Researcher: A phenylalanine sits amid a largely hydrophobic helical patch on our target, a putative bacterial pterin-4-alpha-carbinolamine dehydratase.

The target sequence is: MKPSTKLSPSEITERLKTLPGWRLEDGAIVREYQTDGWPTTLMLVNAIGFLAEAADHHPDLAVSWGKVGVKLWTHSAGGLTASDVELAQLIEQTALWRPQPGKSALRGTTKKFVG

The starting 70-residue minibinder is: DSEFRELLREAREALAKTKSPRKKRLLRGMIDLAESFKKFAEESGDPEFLEWVIRILSKVMRVVLERVRQ

The two are predicted to dock like this:
């Protein structure tokens, strides 16, 4: 399979194993991040924006108070490609980063900014 | 904190070296974002939020720098 070509259903299934929380929906992969409010939402939107621009691959975003919806597919391929999955992985790693257990005095509690 | 400052320094160095108008706009925007959001988080008085913001901005800067250097 060529890296920039449309992924087969079996390839999609296999790749989605690395993306818990993302689902296949009408030929696209989608994720809805919950946040603790508007400042976190804006920060996440901007982070995704710069990651996408750096990758030259851009999602559709749906932004509301406490939520960021992300939808990825490749228009020119008419479906999902490796680029969609790779950007989704990068977004997930960035949005759901967690400090190393036991090392951060600043954690304090179970406060959660993005879910 | 020192990684964040180092990444900003690297981003400014890359901005000075890059000739591509697209890459220049990306780097300048990223630098402005990083400085603005860090300041916002500092002024919030929430150290957990500040920690989260710094970590996210550092990740974004690392990714952008990696892609610009290609």
């Amino acid at each position: 399979m060529k890296p920039s070509t449309k992924l087969s259903p079996s390839e999609i299934t296999e790749r989605l194993k690395t993306l818990p929380g993302w689902r296949l929906e009408d030929g696209a992969i989608v994720r809805e991040y919950q946040t603790d409010g508007w400042p976190t939402t804006l920060m996440l939107v901007n982070a995704i924006g710069f990651l996408a621009e750096a990758a030259d691959h851009h999602p559709d975003l749906a932004v509301s108070w406490g939520k960021v919806g992300v939808k990825l597919w490749t228009h020119s391929a008419g479906g999902l490609t490796a680029s969609d999955v790779e950007l989704a992985q990068l977004i997930e790693q960035t949005a759901l980063w967690r400090p190393q257990p036991g090392k951060s005095a600043l954690r304090g509690t179970t406060k959660k900014f993005v879910g | 904190d020192s990684e964040f400052r180092e990444l900003l320094r690297e981003a400014r160095e890359a901005l000075a070296k890059t000739k591509s108008p697209r890459k220049k706009r990306l780097l300048r925007g990223m630098i402005d974002l990083a400085e603005s959001f860090k300041k916002f988080a500092e002024e919030s008085g929430d150290p957990e939020f500040l920690e989260w913001v710094i970590r996210i901005l550092s990740k974004v800067m690392r990714v952008v720098l990696e892609r610009v250097r290609q």

Modeller: That is target Phe50, which the binder meets with its second helix, while its third reaches toward target Trp97 and Phe113. All structures and binding outcomes here are inferred by computation, not observed.

Researcher: The first candidate is Phe49→Tyr/Ile56→Val, in helix 3. Phe49 contacts target Pro39 and Phe113; Ile56 contacts target Met43 and Thr94. What is the predicted effect on binding?

Modeller: Improvement, so this becomes the working design. Tyr49 keeps Phe113 and hydrogen-bonds to target Thr40, while Val56 keeps both partners. The added hydroxyl may help, though neither substitution is isolated.

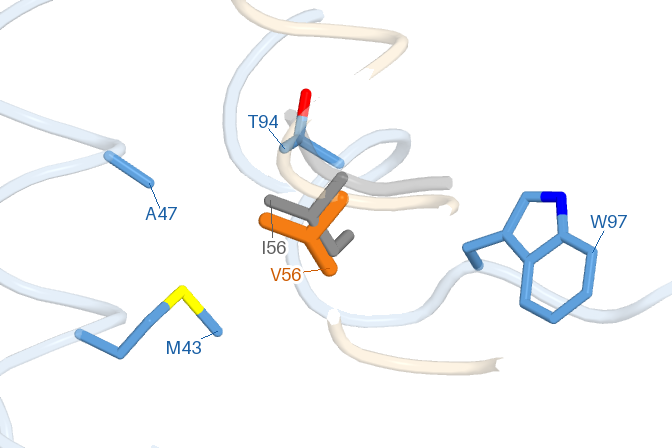
Ile56→Val near target Met43 and Thr94, with the old side chain gray, the new one orange and target residues blue. Each close-up shows one of several predicted models, with close polar atoms joined by dashes; the text goes by what most predictions agree on, which may be fewer bonds.

Researcher: Binder Arg55 lies against target Trp97, and Val63 against target Leu51 and Leu90. How would you rate Arg55→Gln/Val63→Pro?

Modeller: Harmful, by the prediction. Gln55 retains Trp97, but Pro63 only grazes the leucines. Proline lacks a backbone NH and probably distorts helix 3.

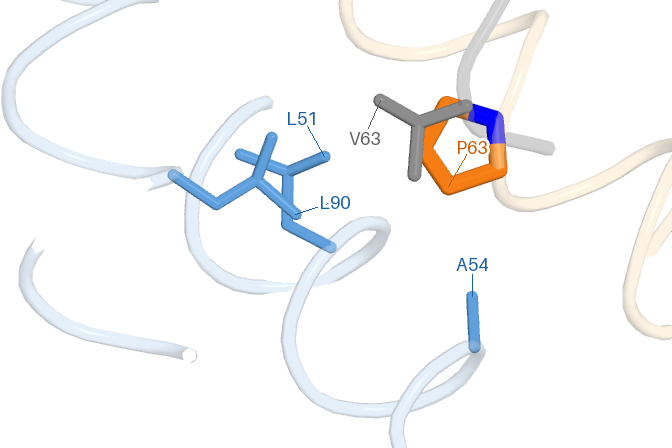
Val63→Pro beside target Leu51, Ala54 and Leu90.

Researcher: Binder Phe37 covers target Leu42, Met43 and Asn46, and Lys59 meets target Thr94. Would ordering Phe37→Ala/Lys59→Gln give me a better binder?

Modeller: No, a roughly equivalent one is predicted, so the working design stands. Ala37 reaches only Met43, Gln59 keeps Thr94, and Tyr49 loses its hydrogen bond. The contacts don't explain why those losses cost so little.

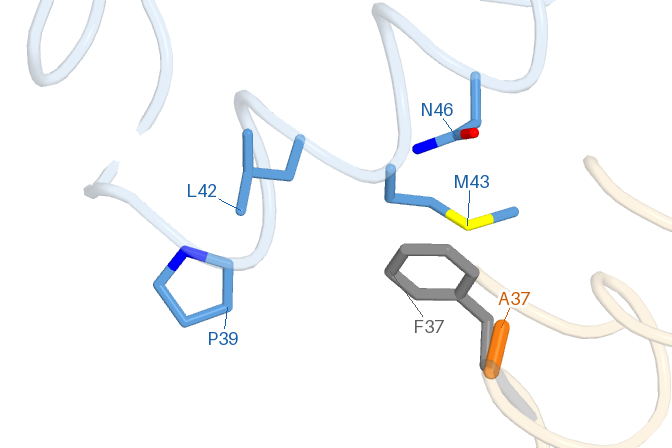
Phe37→Ala beside target Leu42, Met43 and Asn46.

Researcher: Binder Pro47 has no consistent partner, while Glu51 touches target Trp97 and Leu106 and hydrogen-bonds to target Ser104. Is Pro47→Val/Glu51→Arg expected to increase affinity?

Modeller: No; a decrease is expected. Val47 finds no partner either, and Arg51 merely brushes Trp97. Losing glutamate's hold on the target loop may matter, as may removing a proline suited to starting a helix.

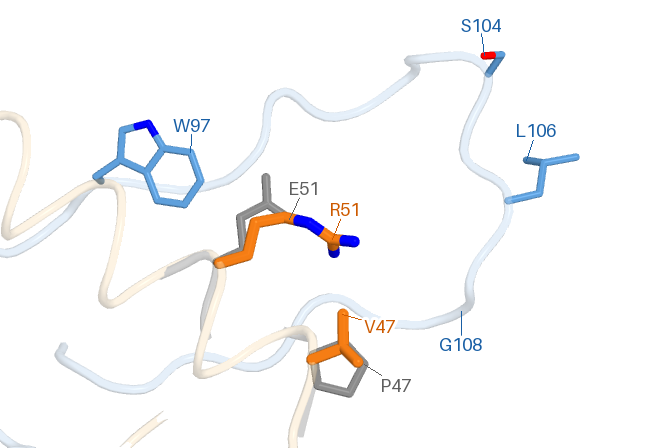
Pro47→Val/Glu51→Arg near target Trp97, Ser104 and Leu106.

Researcher: Binder Met30 rests on target Phe50, and Arg67 touches target Ala54 and hydrogen-bonds to its backbone. A verdict on Met30→Arg/Arg67→Glu?

Modeller: Decline, and the predicted drop is large. No reliable bound arrangement emerges, so the new contacts are unknown. Forcing a charge into methionine's hydrophobic spot on Phe50 is a plausible cause.

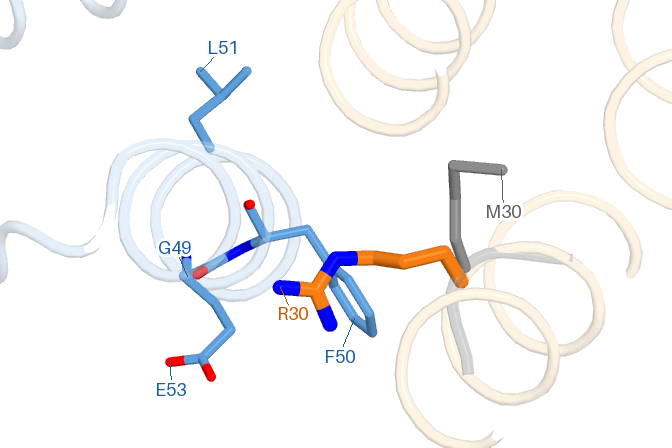
Met30→Arg, overlaid on the earlier design's pose, near target Phe50 and Glu53.

Researcher: Back to binder Glu51, on target Trp97, Ser104 and Leu106, and Val63, on target Leu51 and Leu90. Your rating of Glu51→Leu/Val63→Met?

Modeller: Very harmful, the prediction says. The binder's new leucine makes no lasting contact, while Met63 keeps both partners. Both replacements of Glu51 give up the Ser104 hydrogen bond, which suggests glutamate suits that loop, although the longer methionine could also crowd its site.

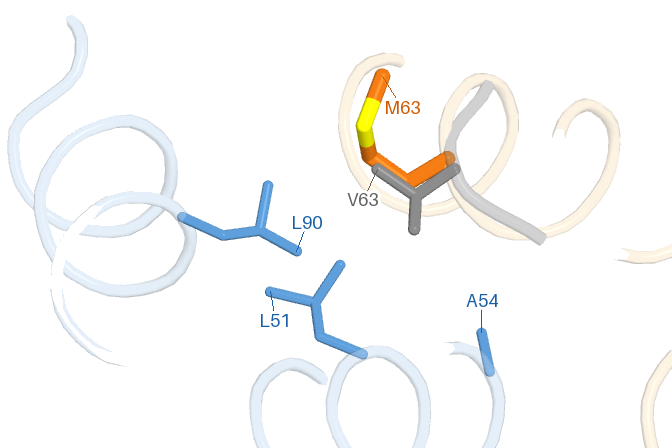
Val63→Met beside target Leu51, Ala54 and Leu90.

Researcher: Binder Leu26 sits against target Phe50 and Glu53, and Lys59 against target Thr94. Would Leu26→Phe/Lys59→Ala be a better binder to order?

Modeller: No, it is predicted to be worse. Phe26 adds target Ala54, but Ala59 hardly reaches Thr94, and binder Leu33 loses target Asn46. The ring may be too bulky, or alanine too short where lysine and glutamine both reach.

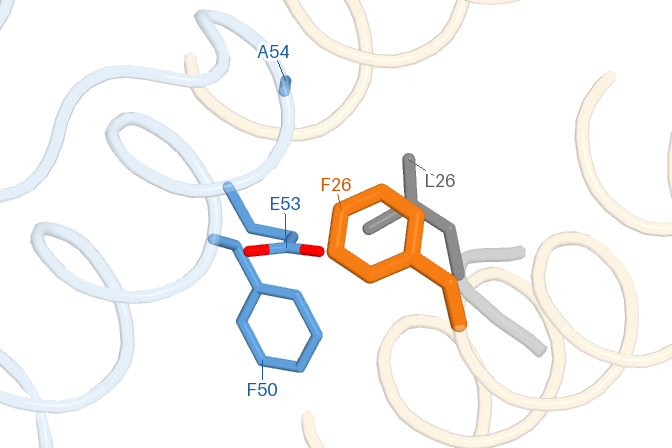
Leu26→Phe beside target Phe50, Glu53 and Ala54.

Researcher: Binder Trp52 spans target Thr40, Met43, Thr110, Phe113 and Val114, and hydrogen-bonds to the backbone of target Ala95. Arg55 meets target Trp97. Should Trp52→Asn/Arg55→Leu raise affinity?

Modeller: No; it is expected to fall. Leu55 stays on Trp97, but Asn52 retains only Phe113. A small polar side chain probably cannot fill the space the indole occupies.

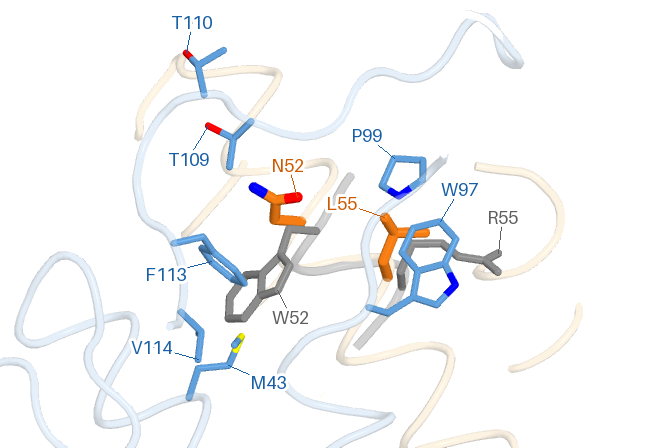
Trp52→Asn/Arg55→Leu among target Met43, Trp97, Phe113 and Val114.

Researcher: Binder Leu33 contacts target Asn46 and Phe50, while Tyr49 contacts target Phe113 and hydrogen-bonds to target Thr40. Sum up Leu33→Lys/Tyr49→His.

Modeller: Improvement, as modelled, and both enter the working design. Lys33 keeps both partners, His49 keeps Phe113 without the hydrogen bond, and binder Asp46 gains a salt bridge to target Lys111. Lysine may lay its carbon chain on Phe50 with its charge in water, but the credit cannot be divided.

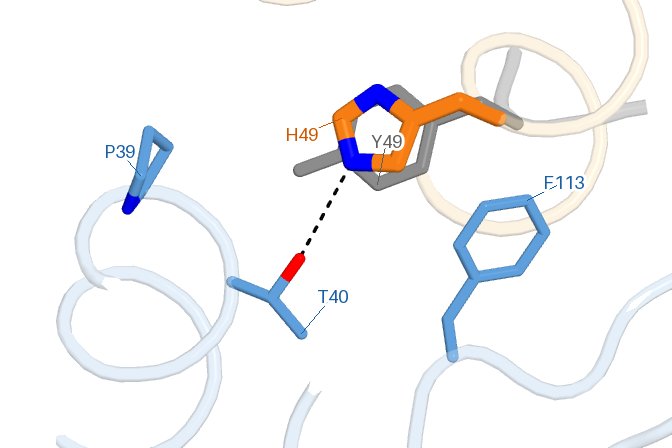
Tyr49→His near target Pro39, Thr40 and Phe113.

Researcher: Binder Glu48 touches target Phe113, and Arg67 touches target Ala54 and Ala55. How does Glu48→Gln/Arg67→Asp rate?

Modeller: Most likely neutral for predicted binding, so neither is kept. Gln48 holds Phe113, and Asp67 holds only Ala54. An acid seems tolerable at 67, which points further toward Arg30 as the cause of the earlier large drop.

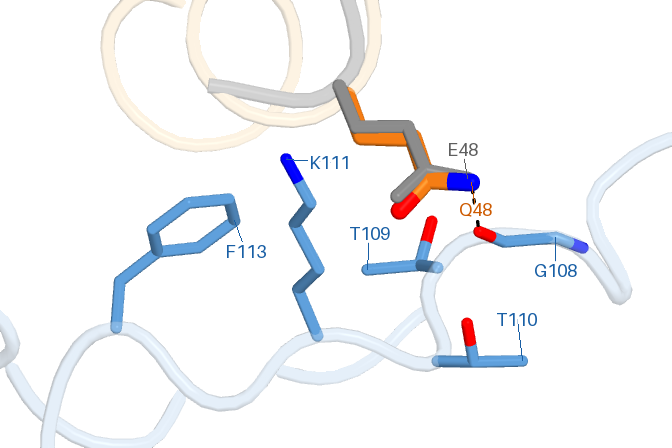
Glu48→Gln near target Thr109, Lys111 and Phe113.

Researcher: Binder Glu48 and His49 both lean on target Phe113. Would ordering Glu48→Asp/His49→Phe get me a better binder?

Modeller: No, an equivalent one by prediction. Both keep Phe113; Asp48 adds target Thr109, and Phe49 adds target Pro39 and Thr40. Position 49 appears to accept different rings, and extra contacts need not bring a gain.

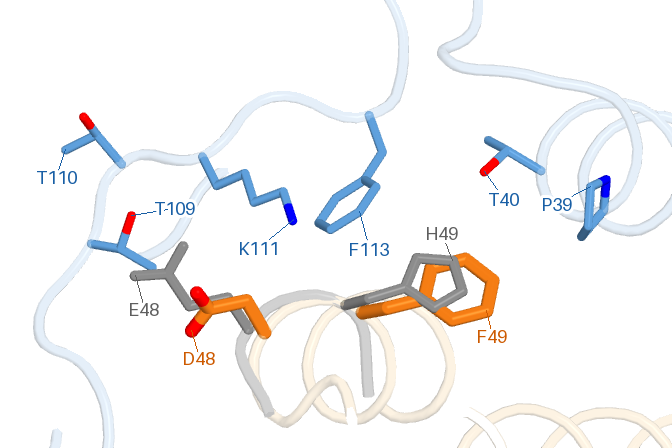
Glu48→Asp/His49→Phe near target Pro39, Thr40, Thr109 and Phe113.

Researcher: With binder Glu48 on target Phe113 and Val56 on target Met43, is higher affinity expected from Glu48→Asp/Val56→Ile?

Modeller: No; little change is expected, and the working design stays. Asp48 trades Phe113 for a salt bridge with target Lys111, and Ile56 adds target Thr94 and Trp97. An exposed ion pair may earn little, and either branched side chain seems to fit at 56.

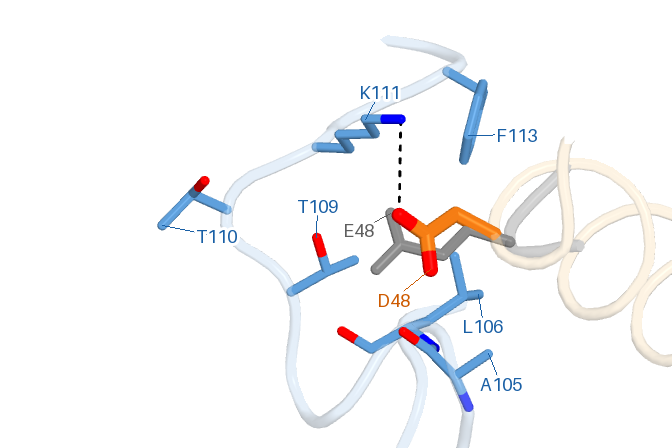
Glu48→Asp near target Lys111 and Phe113.

Researcher: Binder Leu26 meets target Phe50, Glu53 and Ala54; Phe37 meets target Leu42, Met43 and Asn46. Your forecast for Leu26→Gln/Phe37→Leu?

Modeller: Decline is the prediction. Gln26 keeps only Glu53, and Leu37 loses Leu42. Since even alanine was tolerated at 37, the likelier cause is the loss of hydrophobic cover on Phe50.

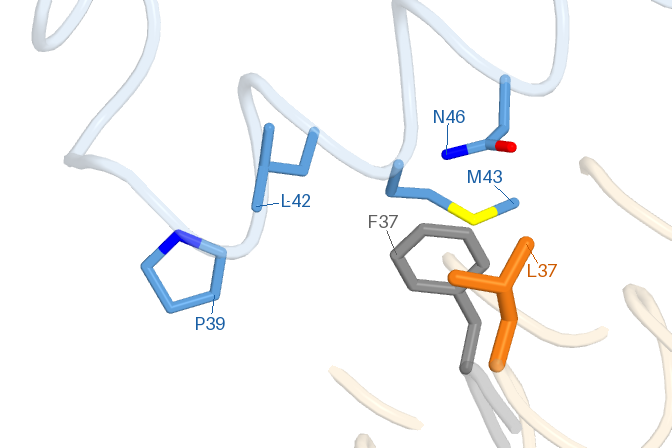
Phe37→Leu beside target Leu42, Met43 and Asn46.

Researcher: Binder His49 touches target Phe113, and Arg55 touches target Trp97. How do you rate His49→Tyr/Arg55→Gln?

Modeller: Beneficial, according to the prediction, and both join the working design. Tyr49 keeps Phe113 and restores the hydrogen bond to target Thr40, while Gln55 stays on Trp97. Either could contribute, and Gln55's presence here suggests proline was the problem in their earlier pairing.

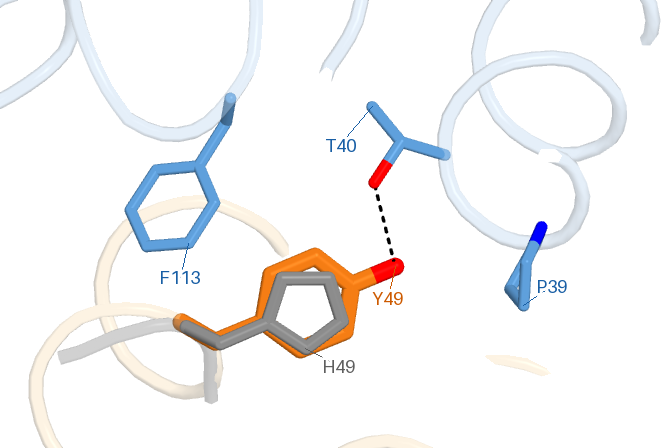
His49→Tyr near target Pro39, Thr40 and Phe113.

Researcher: Binder Lys33 now touches just target Phe50, and Lys39 has no regular partner. Would I get a better binder by ordering Lys33→Val/Lys39→Gln?

Modeller: No, a worse one is predicted. Val33 touches Phe50 and target Asn46, and Gln39 makes no steady contact. Binder Arg22 loses its packing against target Glu53, and binder Val60 loses Phe50. Valine, a poorer helix former, may shift helix 2.

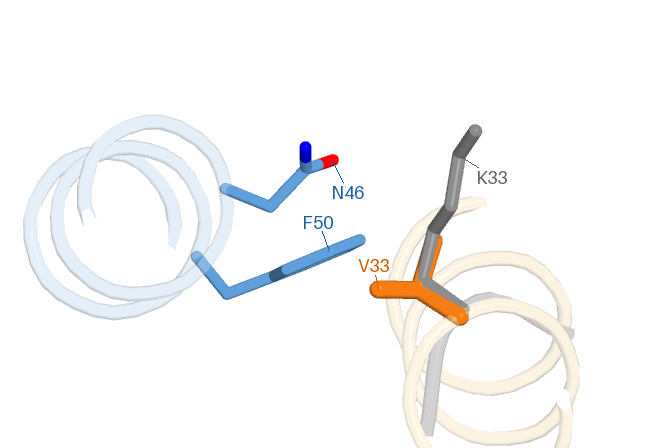
Lys33→Val beside target Asn46 and Phe50.

Researcher: Binder Met30 and Lys33 share target Phe50. Is Met30→Leu/Lys33→Val expected to increase affinity?

Modeller: No; a decrease is expected. Both still touch Phe50, and Val33 adds target Asn46, but the same Arg22 and Val60 contacts disappear. The repetition implicates valine, though it never appears alone.

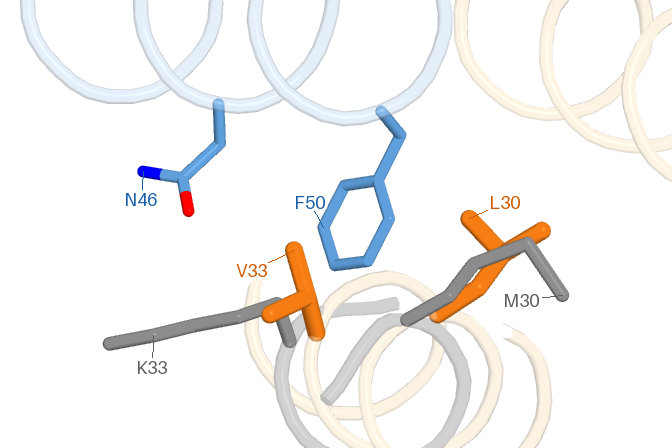
Met30→Leu/Lys33→Val beside target Asn46 and Phe50.

Researcher: Binder Val63 contacts target Leu51 and Leu90, and Arg67 contacts target Ala54 and Ala55. Val63→Pro/Arg67→Lys?

Modeller: Decline, as computed. Pro63 keeps only Leu90, Lys67 only Ala54, and binder Arg22 loses its hydrogen bond to the backbone of target Glu53. Proline again probably disturbs the helix.

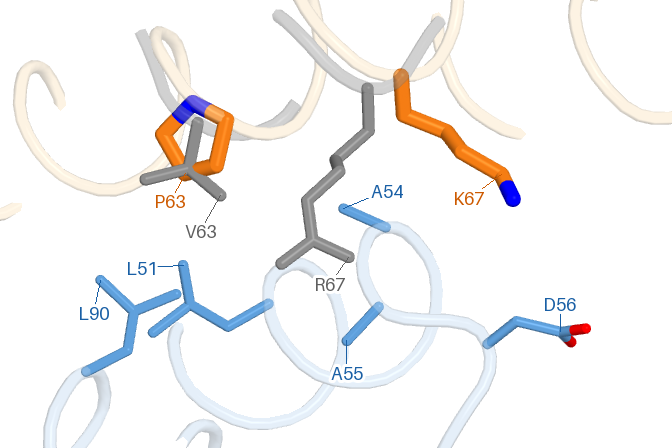
Val63→Pro/Arg67→Lys near target Leu51, Ala54, Ala55 and Leu90.

Researcher: Which design comes out best overall?

Modeller: The one carrying Leu33→Lys/Phe49→Tyr/Arg55→Gln/Ile56→Val. It is predicted to bind far better than the start, with a confidently modelled interface.

Its sequence is: DSEFRELLREAREALAKTKSPRKKRLLRGMIDKAESFKKFAEESGDPEYLEWVIQVLSKVMRVVLERVRQ

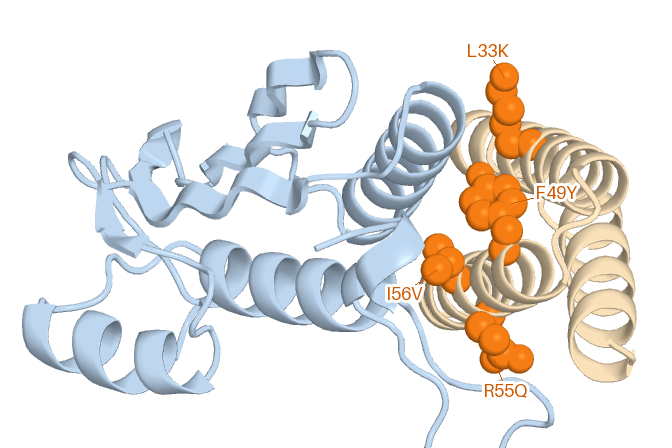
The final complex, target pale blue and binder pale orange, with side chains that differ from the start as orange spheres.

Researcher: So what does this target want from a binder?

Modeller: The predictions favor hydrophobic cover for target Phe50 from binder Leu26, Met30 and Val60, with Lys33 alongside. They favor a large aromatic at binder position 52, between target Met43 and Phe113, and a ring at 49, where tyrosine can hydrogen-bond to target Thr40. Compact branched side chains suit 56, on target Met43, and 63, on target Leu51 and Leu90.

Around that core, the best design sets Glu51 against target Leu106, Gln55 on target Trp97, and Arg22 in salt bridges with target Glu53 and Asp56, though Arg22 is never varied. Binder positions 37, 48 and 67 look more forgiving.

Since substitutions come in pairs, the cautions are inferences. The predictions argue against proline at 63, arginine at 30, glutamine or phenylalanine at 26, valine at 33, shrinking Trp52, and replacing Glu51 with arginine or leucine.